Mutational analysis of a minibinder against a VapC family toxin

The surface covered by the binder consists mainly of two helical stretches and their adjoining loops, where charged side chains lie beside a nonpolar, proline-containing patch. It belongs to a VapC family toxin from a type II toxin-antitoxin system of Chloroflexota. All structures and binding outcomes described here are computed predictions, not measurements.

Target sequence: MNTIAASPPEENVPRNYVLDSFAIIGYFDDEPGSEIVGDLIRQVPKSASLFLSIINFGEIAYEAERERGDAGLQTRLAEVRSLPIAFVAADETTVLAAAHIKAKHPVSYADAFAIALAQELKATIVTGDPEFRTVEKFVDILWLREPERKRKQIEKKQAKERRATYRVKSNRERHPK

Starting binder sequence: MTIAELLTDGNVELYAALANRILRKIRRVHGRDGAAEFRENMIIYAEQTRGFSREELEALLEQ

Folding the sequences together gives this model.
Amino acid sequence: MNTIAASPPEENVPRNYVLDSFAIIGYFDDEPGSEIVGDLIRQVPKSASLFLSIINFGEIAYEAERERGDAGLQTRLAEVRSLPIAFVAADETTVLAAAHIKAKHPVSYADAFAIALAQELKATIVTGDPEFRTVEKFVDILWLREPERKRKQIEKKQAKERRATYRVKSNRERHPK
Amino acid sequence: MTIAELLTDGNVELYAALANRILRKIRRVHGRDGAAEFRENMIIYAEQTRGFSREELEALLEQ
């Protein structure tokens, strides 16, 4: 049985994580941050429990089919099937919870299901999708990549440091030819 | 239909082949110690959720 099985014994309970389609697709495509997802995967079942809303599983499926056809879909389904992750069905209660989130926050309907599941399970959402910044006050998020503003600040700093280094290298490194 | 039925329909060889793809990825990123941890935890997970025996899984999962 793979319904929501969050048994709440208090001590030594694995931490609950809800992965979205960004996290899953990024893991198999080796995107930046995939090492964080791998770190969680290897902790199941002792220190982590991983959950995926059936709605976000559907996103993974249609993205794979759209990009890679039926063969790519079957490959991606096999990949996801190999994960130690519980697929969570969406009943009426879950649908209404997701609808409430969608009504109040600028997130996609699919993201609203991940958020609703995380609230139900008291789970941390694992994602790099910037939409989730709008709900960061209500749910814990484990970010798979730096927010864009912080990334731009880092890029500016690195560019400034490269210019400073370049100037110090001196004229001796000019190309003669 | 359960998640277990979506995975392998009880085919331990298919399950292990898929798990070995992840194991190799974990080894590449997290080293041999990380891979060993994943392997043991995956055996535990599969016993609990899919009914496969440890003996079968140990024969099929890579080191």
């Amino acid at each position: 049985m793979n319904t929501i099985a969050a048994s709440p014994p208090e001590e030594n309970v694995p931490r609950n994580y809800v992965l979205d389609s960004f996290a899953i697709i990024g893991y198999f495509d080796d995107e930046p941050g995939s090492e964080i997802v791998g770190d969680l995967i290897r902790q199941v079942p002792k220190s982590a429990s991983l959950f995926l809303s059936i709605i976000n599983f559907g996103e993974i499926a249609y993205e794979a089919e759209r990009e890679r056809g039926d063969a790519g879909l079957q490959t991606r389904l096999a990949e996801v099937r190999s994960l130690p992750i519980a697929f969570v069905a969406a009943d009426e209660t879950t649908v209404l919870a997701a609808a409430h989130i969608k009504a109040k926050h600028p997130v996609s309907y699919a993201d609203a299901f991940a958020i609703a599941l995380a609230q139900e399970l008291k789970a941390t959402i694992v994602t790099g999708d910037p939409e989730f910044r709008t709900v960061e006050k209500f749910v814990d998020i484990l970010w798979l990549r730096e927010p864009e503003r912080k990334r731009k600040q880092i890029e500016k700093k690195q560019a400034k440091e490269r210019r400073a280094t370049y100037r110090v290298k001196s004229n001796r490194e000019r190309h003669p030819k | 239909m359960t998640i277990a039925e979506l995975l392998t329909d009880g085919n331990v060889e298919l399950y292990a082949a898929l798990a070995n793809r992840i194991l190799r990825k974990i080894r590449r990123v997290h080293g041999r110690d990380g891979a060993a941890e994943f392997r043991e935890n995956m055996i535990i997970y599969a016993e609990q959720t899919r009914g496969f025996s440890r003996e079968e899984l140990e024969a099929l999962l890579e080191q």

The binder is helical and has 63 residues. Its first helix reaches target R81 and F87, its second runs from target A78 and S82 to E35 and G38, and its third covers target R42, P45 and P84. Residues belong to the binder unless assigned to the target. Each candidate is compared with the parent sequence, the best design at that point.

I3Y/Y45I is predicted to be strongly deleterious. In the parent sequence, I3 rests on target F87 and Y45 covers target V44, P45 and P84. The candidate cannot be placed reliably on the target. Losing an aromatic ring against the prolines is a plausible cause, but the mutations are not separated.

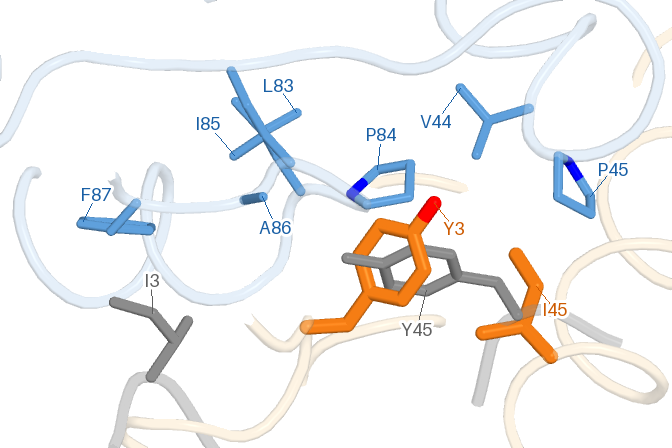
I3Y and Y45I near target V44, P45, P84 and F87, with old side chains gray, new ones orange and target residues blue. Each close-up shows one of several predicted models, with close polar atoms joined by dashes; some don't hold up in repeat predictions, and the text doesn't count them.

With H30F, predicted affinity falls sharply. H30, in the second helix, hydrogen-bonds to the backbone of target E35 and lies against target E35, G38, D39 and R42. Phenylalanine loses both interactions with target E35. New contacts elsewhere, including I22 with target Y27 and F28, apparently do not make up for the missing polar ring.

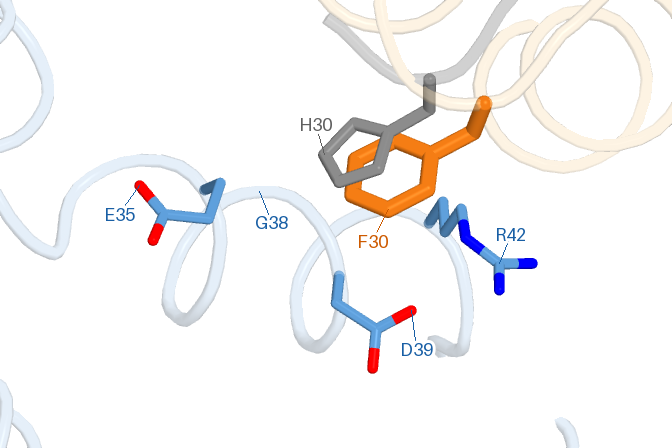
H30F beside target E35, G38, D39 and R42.

L6F is predicted to be neutral and is not retained. Neither side chain at this first-helix position makes a lasting contact with the target.

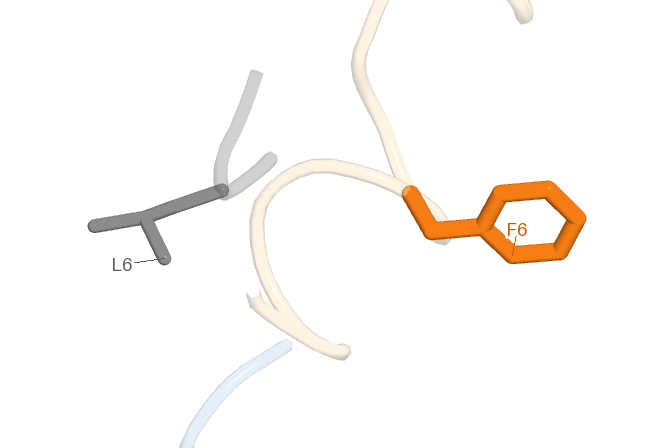
L6F, with the old binder overlaid on the new pose and no target residue close enough to draw.

E37D comes out far behind in the prediction. E37, in the third helix, forms a salt bridge with target R42, whereas aspartate has no steady partner. It keeps the charge but is one methylene shorter, which suggests that reach matters.

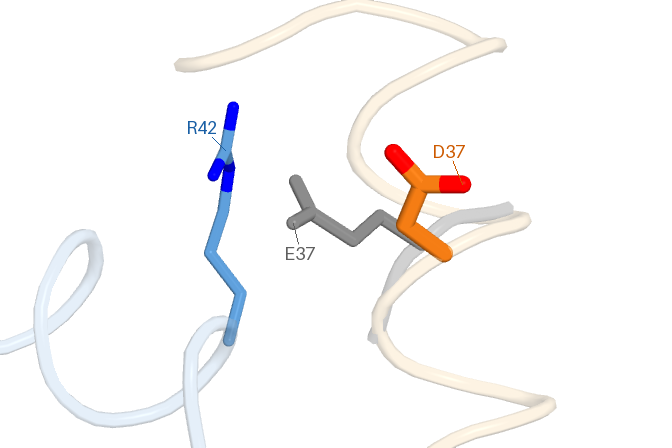
E37D beside target R42.

I22L/E37D is inferior by the score. The salt bridge to target R42 is again lost. In the second helix, L22 keeps the contacts with target S82 and L83 and adds target Y27, while H30 gains a hydrogen bond to target R42 and loses its packing against target E35. The setback is smaller than with E37D alone, so leucine may compensate in part.

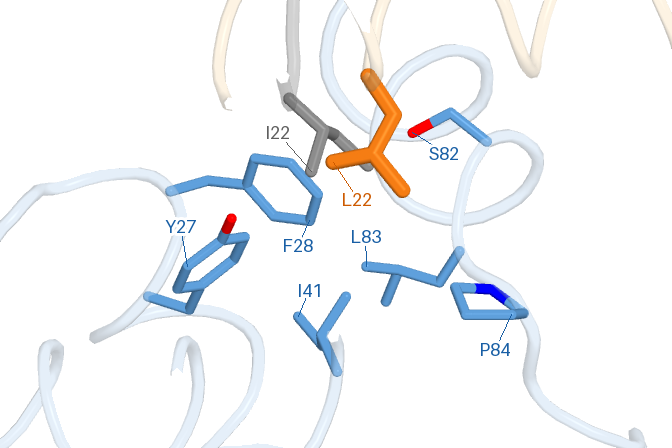
I22L among target Y27, F28, S82 and L83.

H30Q is predicted to bind much more weakly. No dependable complex emerges, so the new contacts are unknown. Glutamine can donate a hydrogen bond and phenylalanine offers a ring, but the site around target E35 and G38 seems to favor histidine's combination of the two.

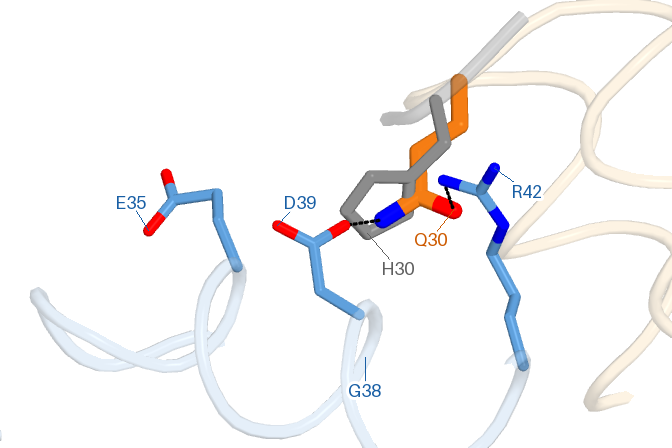
H30Q beside target E35, G38, D39 and R42.

D33E/Q63A comes out behind in the prediction. Neither position, in the third helix and at the C terminus respectively, steadily touches the target before or after. H30 loses its packing against target E35, but the contacts offer no direct explanation.

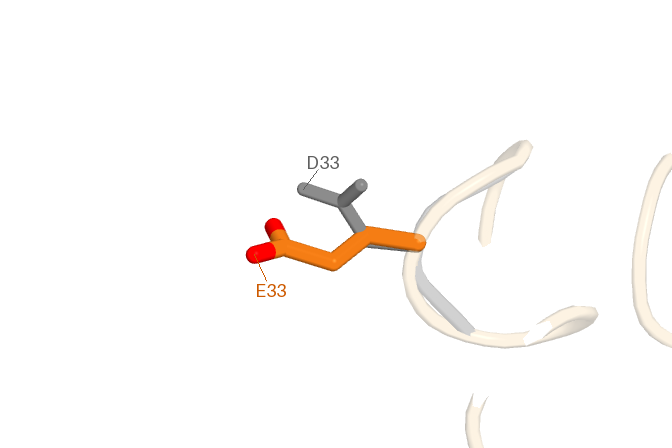
D33E, with no target residue within drawing distance.

For E37H/N41V, predicted affinity falls steeply. The mutations remove the carboxylate that pairs with target R42 and the amide of N41, which hydrogen-bonds to that residue's backbone and lies against target V44 and P45. The candidate has no well-defined binding mode, and either loss could be responsible.

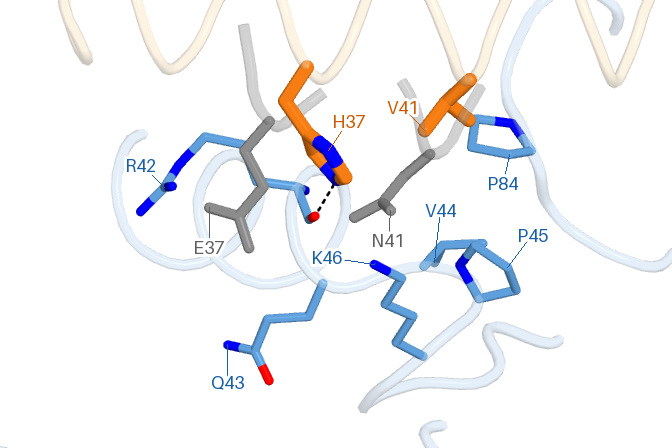
E37H and N41V near target R42, V44 and P45.

L6Y/F38M is far inferior by the score. L6 has no steady target contact, whereas F38, in the third helix, sits against target I41 and R42. The new complex is too uncertain to interpret. Loss of the interface ring is the likelier cause, although this pair does not isolate it.

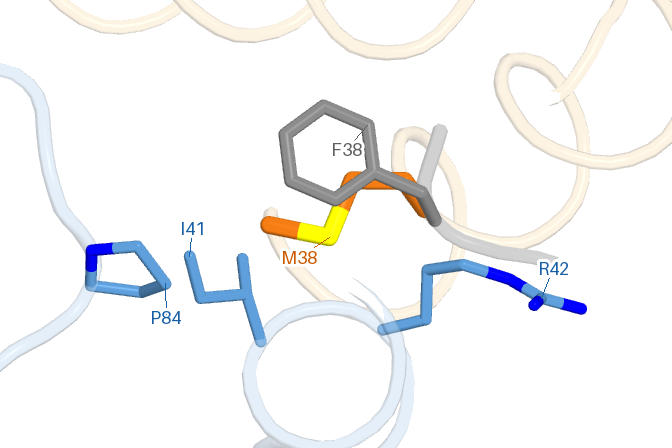
F38M near target I41, R42 and P84.

F38I is predicted to be strongly deleterious. This mutation alone leaves the binder without a reliable placement. Isoleucine is nonpolar but shorter and β-branched, so hydrophobicity by itself appears insufficient against target I41 and R42.

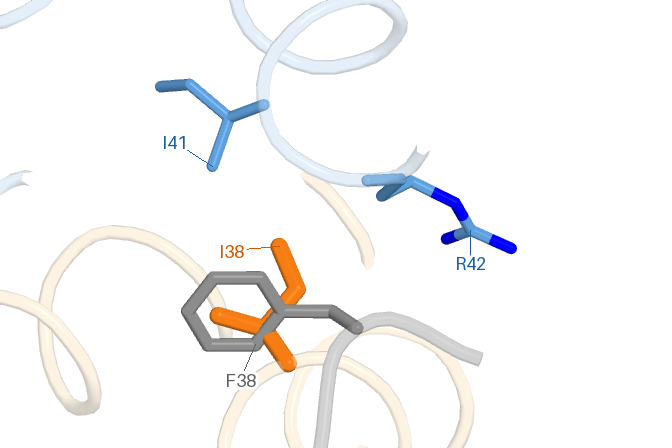
F38I beside target I41 and R42.

M42I is predicted to bind much more tightly and becomes the parent sequence. Both side chains at this third-helix position touch target P84, so the contacts do not explain the gain. The less flexible isoleucine may pay a smaller entropic cost to settle against the proline.

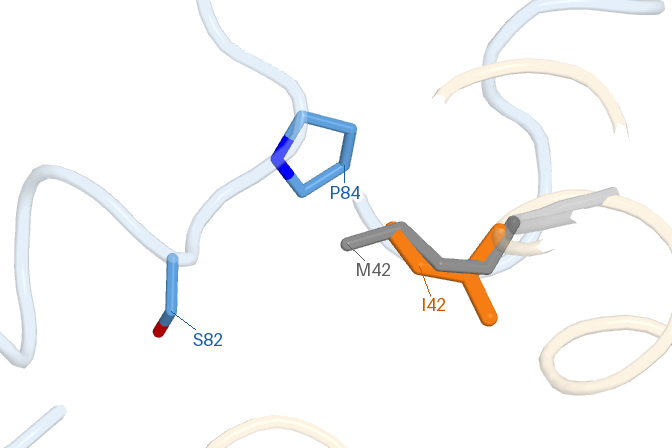
M42I beside target S82 and P84.

Q48I is predicted to be deleterious. Q48, further along the third helix, only grazes target P45, and isoleucine makes no lasting contact. Exposing a nonpolar group to solvent without gaining any packing may account for the decline.

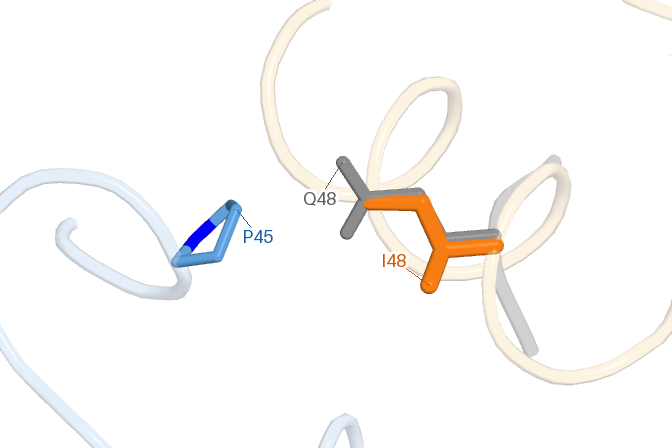
Q48I near target P45.

V29K/E37W/N41D comes out far behind in the prediction. The replaced residues supply packing against target E35, the salt bridge to target R42 and the hydrogen bond to its backbone. Tryptophan cannot form that salt bridge, and aspartate lacks asparagine's side-chain donor. With no trustworthy complex, the individual effects remain unresolved.

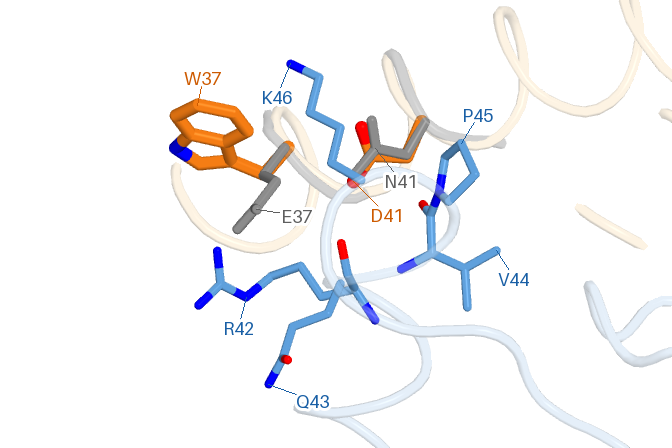
E37W and N41D near target R42, V44, P45 and K46.

Y15F/I26M/Y45D is predicted to bind much more weakly. In the second helix, F15 still touches target S82, and M26 adds target G38 and I41 to the contact with target R42. D45 retains only target P84, giving up target V44 and P45 and a hydrogen bond that Y45 makes to the backbone of target I85 in the current parent sequence. A short, charged group on this nonpolar patch is the most likely liability, though it is not tested alone.

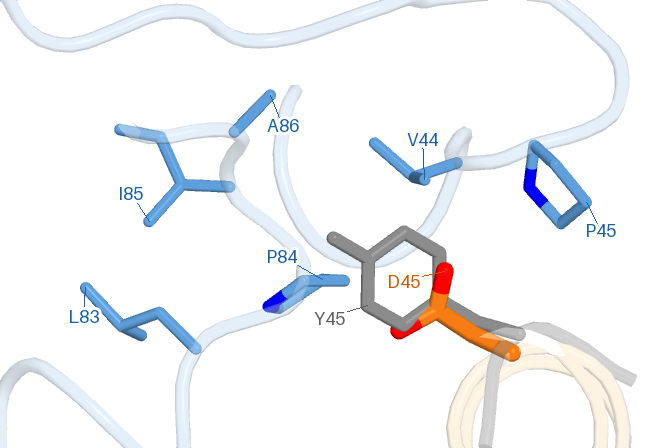
Y45D among target V44, P45, P84 and I85.

With L18F/F38Y, predicted affinity rises, and both mutations join M42I in the parent sequence. In the second helix, F18 keeps the contact with target A78 and exchanges target S82 for E79. Y38 preserves an aromatic ring against target I41 and R42, and N41 gains a contact with target K46. The benefit cannot be assigned to either mutation individually.

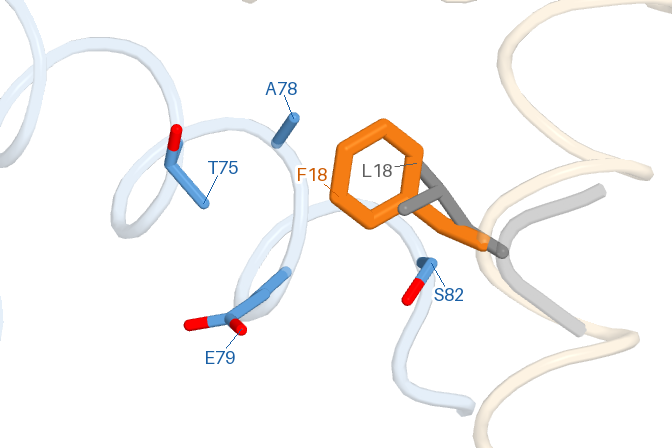
L18F near target T75, A78, E79 and S82.

L7I/T8A/D33E is superior by the score, and all three mutations are carried forward. In the first helix, L7 and T8 only brush target R81, whereas I7 and A8 both sit against it and I7 also reaches target A78. E33 has no steady target contact. Closer nonpolar packing may outweigh the loss of a hydrogen bond from R50 to the backbone of target R81, although no mutation is isolated.

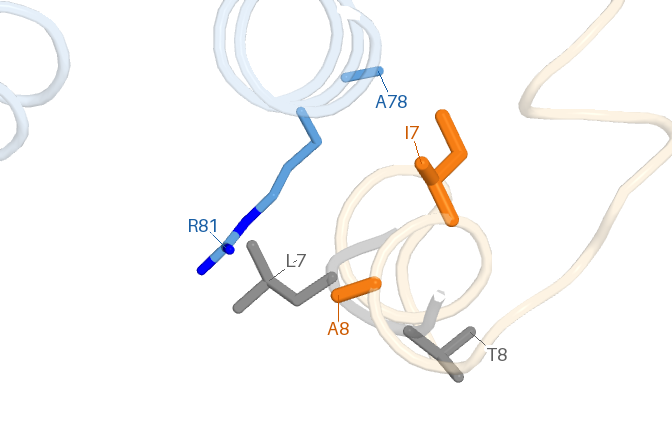
L7I and T8A beside target A78 and R81, with the old binder overlaid on the new pose.

Y38D comes out behind in the prediction. Aspartate stays against target R42 and gains a salt bridge with it, but loses target I41. V29 and H30 disengage from target E35, H30 hydrogen-bonds to target D39 and R42 instead, and I22 gains target L83. These additions apparently do not repay the lost contacts.

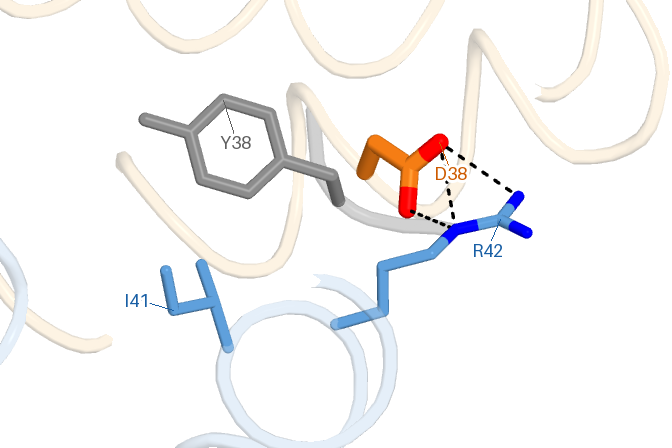
Y38D beside target I41 and R42.

The best design overall carries L7I/T8A/L18F/D33E/F38Y/M42I. It has a confidently modelled interface and is predicted to bind much more tightly than the starting binder.

Final binder sequence: MTIAELIADGNVELYAAFANRILRKIRRVHGREGAAEYRENIIIYAEQTRGFSREELEALLEQ

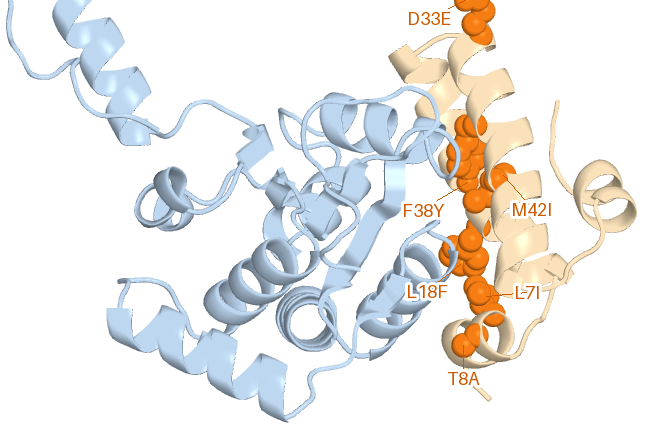
The whole final complex, with the target pale blue, the binder pale orange and side chains that differ from the start as orange spheres.

The predictions favor a binder that holds the region from target E35 to R42 with precisely placed polar groups: histidine at position 30, glutamate at 37 and, on evidence from combined mutations only, asparagine at 41. Beside these, they favor an aromatic ring at 38 against target I41 and R42, isoleucine at 42 against target P84, and probably tyrosine at 45 across the proline patch. Nonpolar residues at 7, 8 and 18 appear to suit the helix bearing target A78 and R81, although those mutations arrive in groups. R21 and K25 form salt bridges with target E79 and D30 but are untested. The predictions discourage replacing H30, shortening E37, removing the ring at 38 even in exchange for a salt bridge, and placing isoleucine at the peripheral position 48. Combinations that remove the ring at 45 are also disfavored.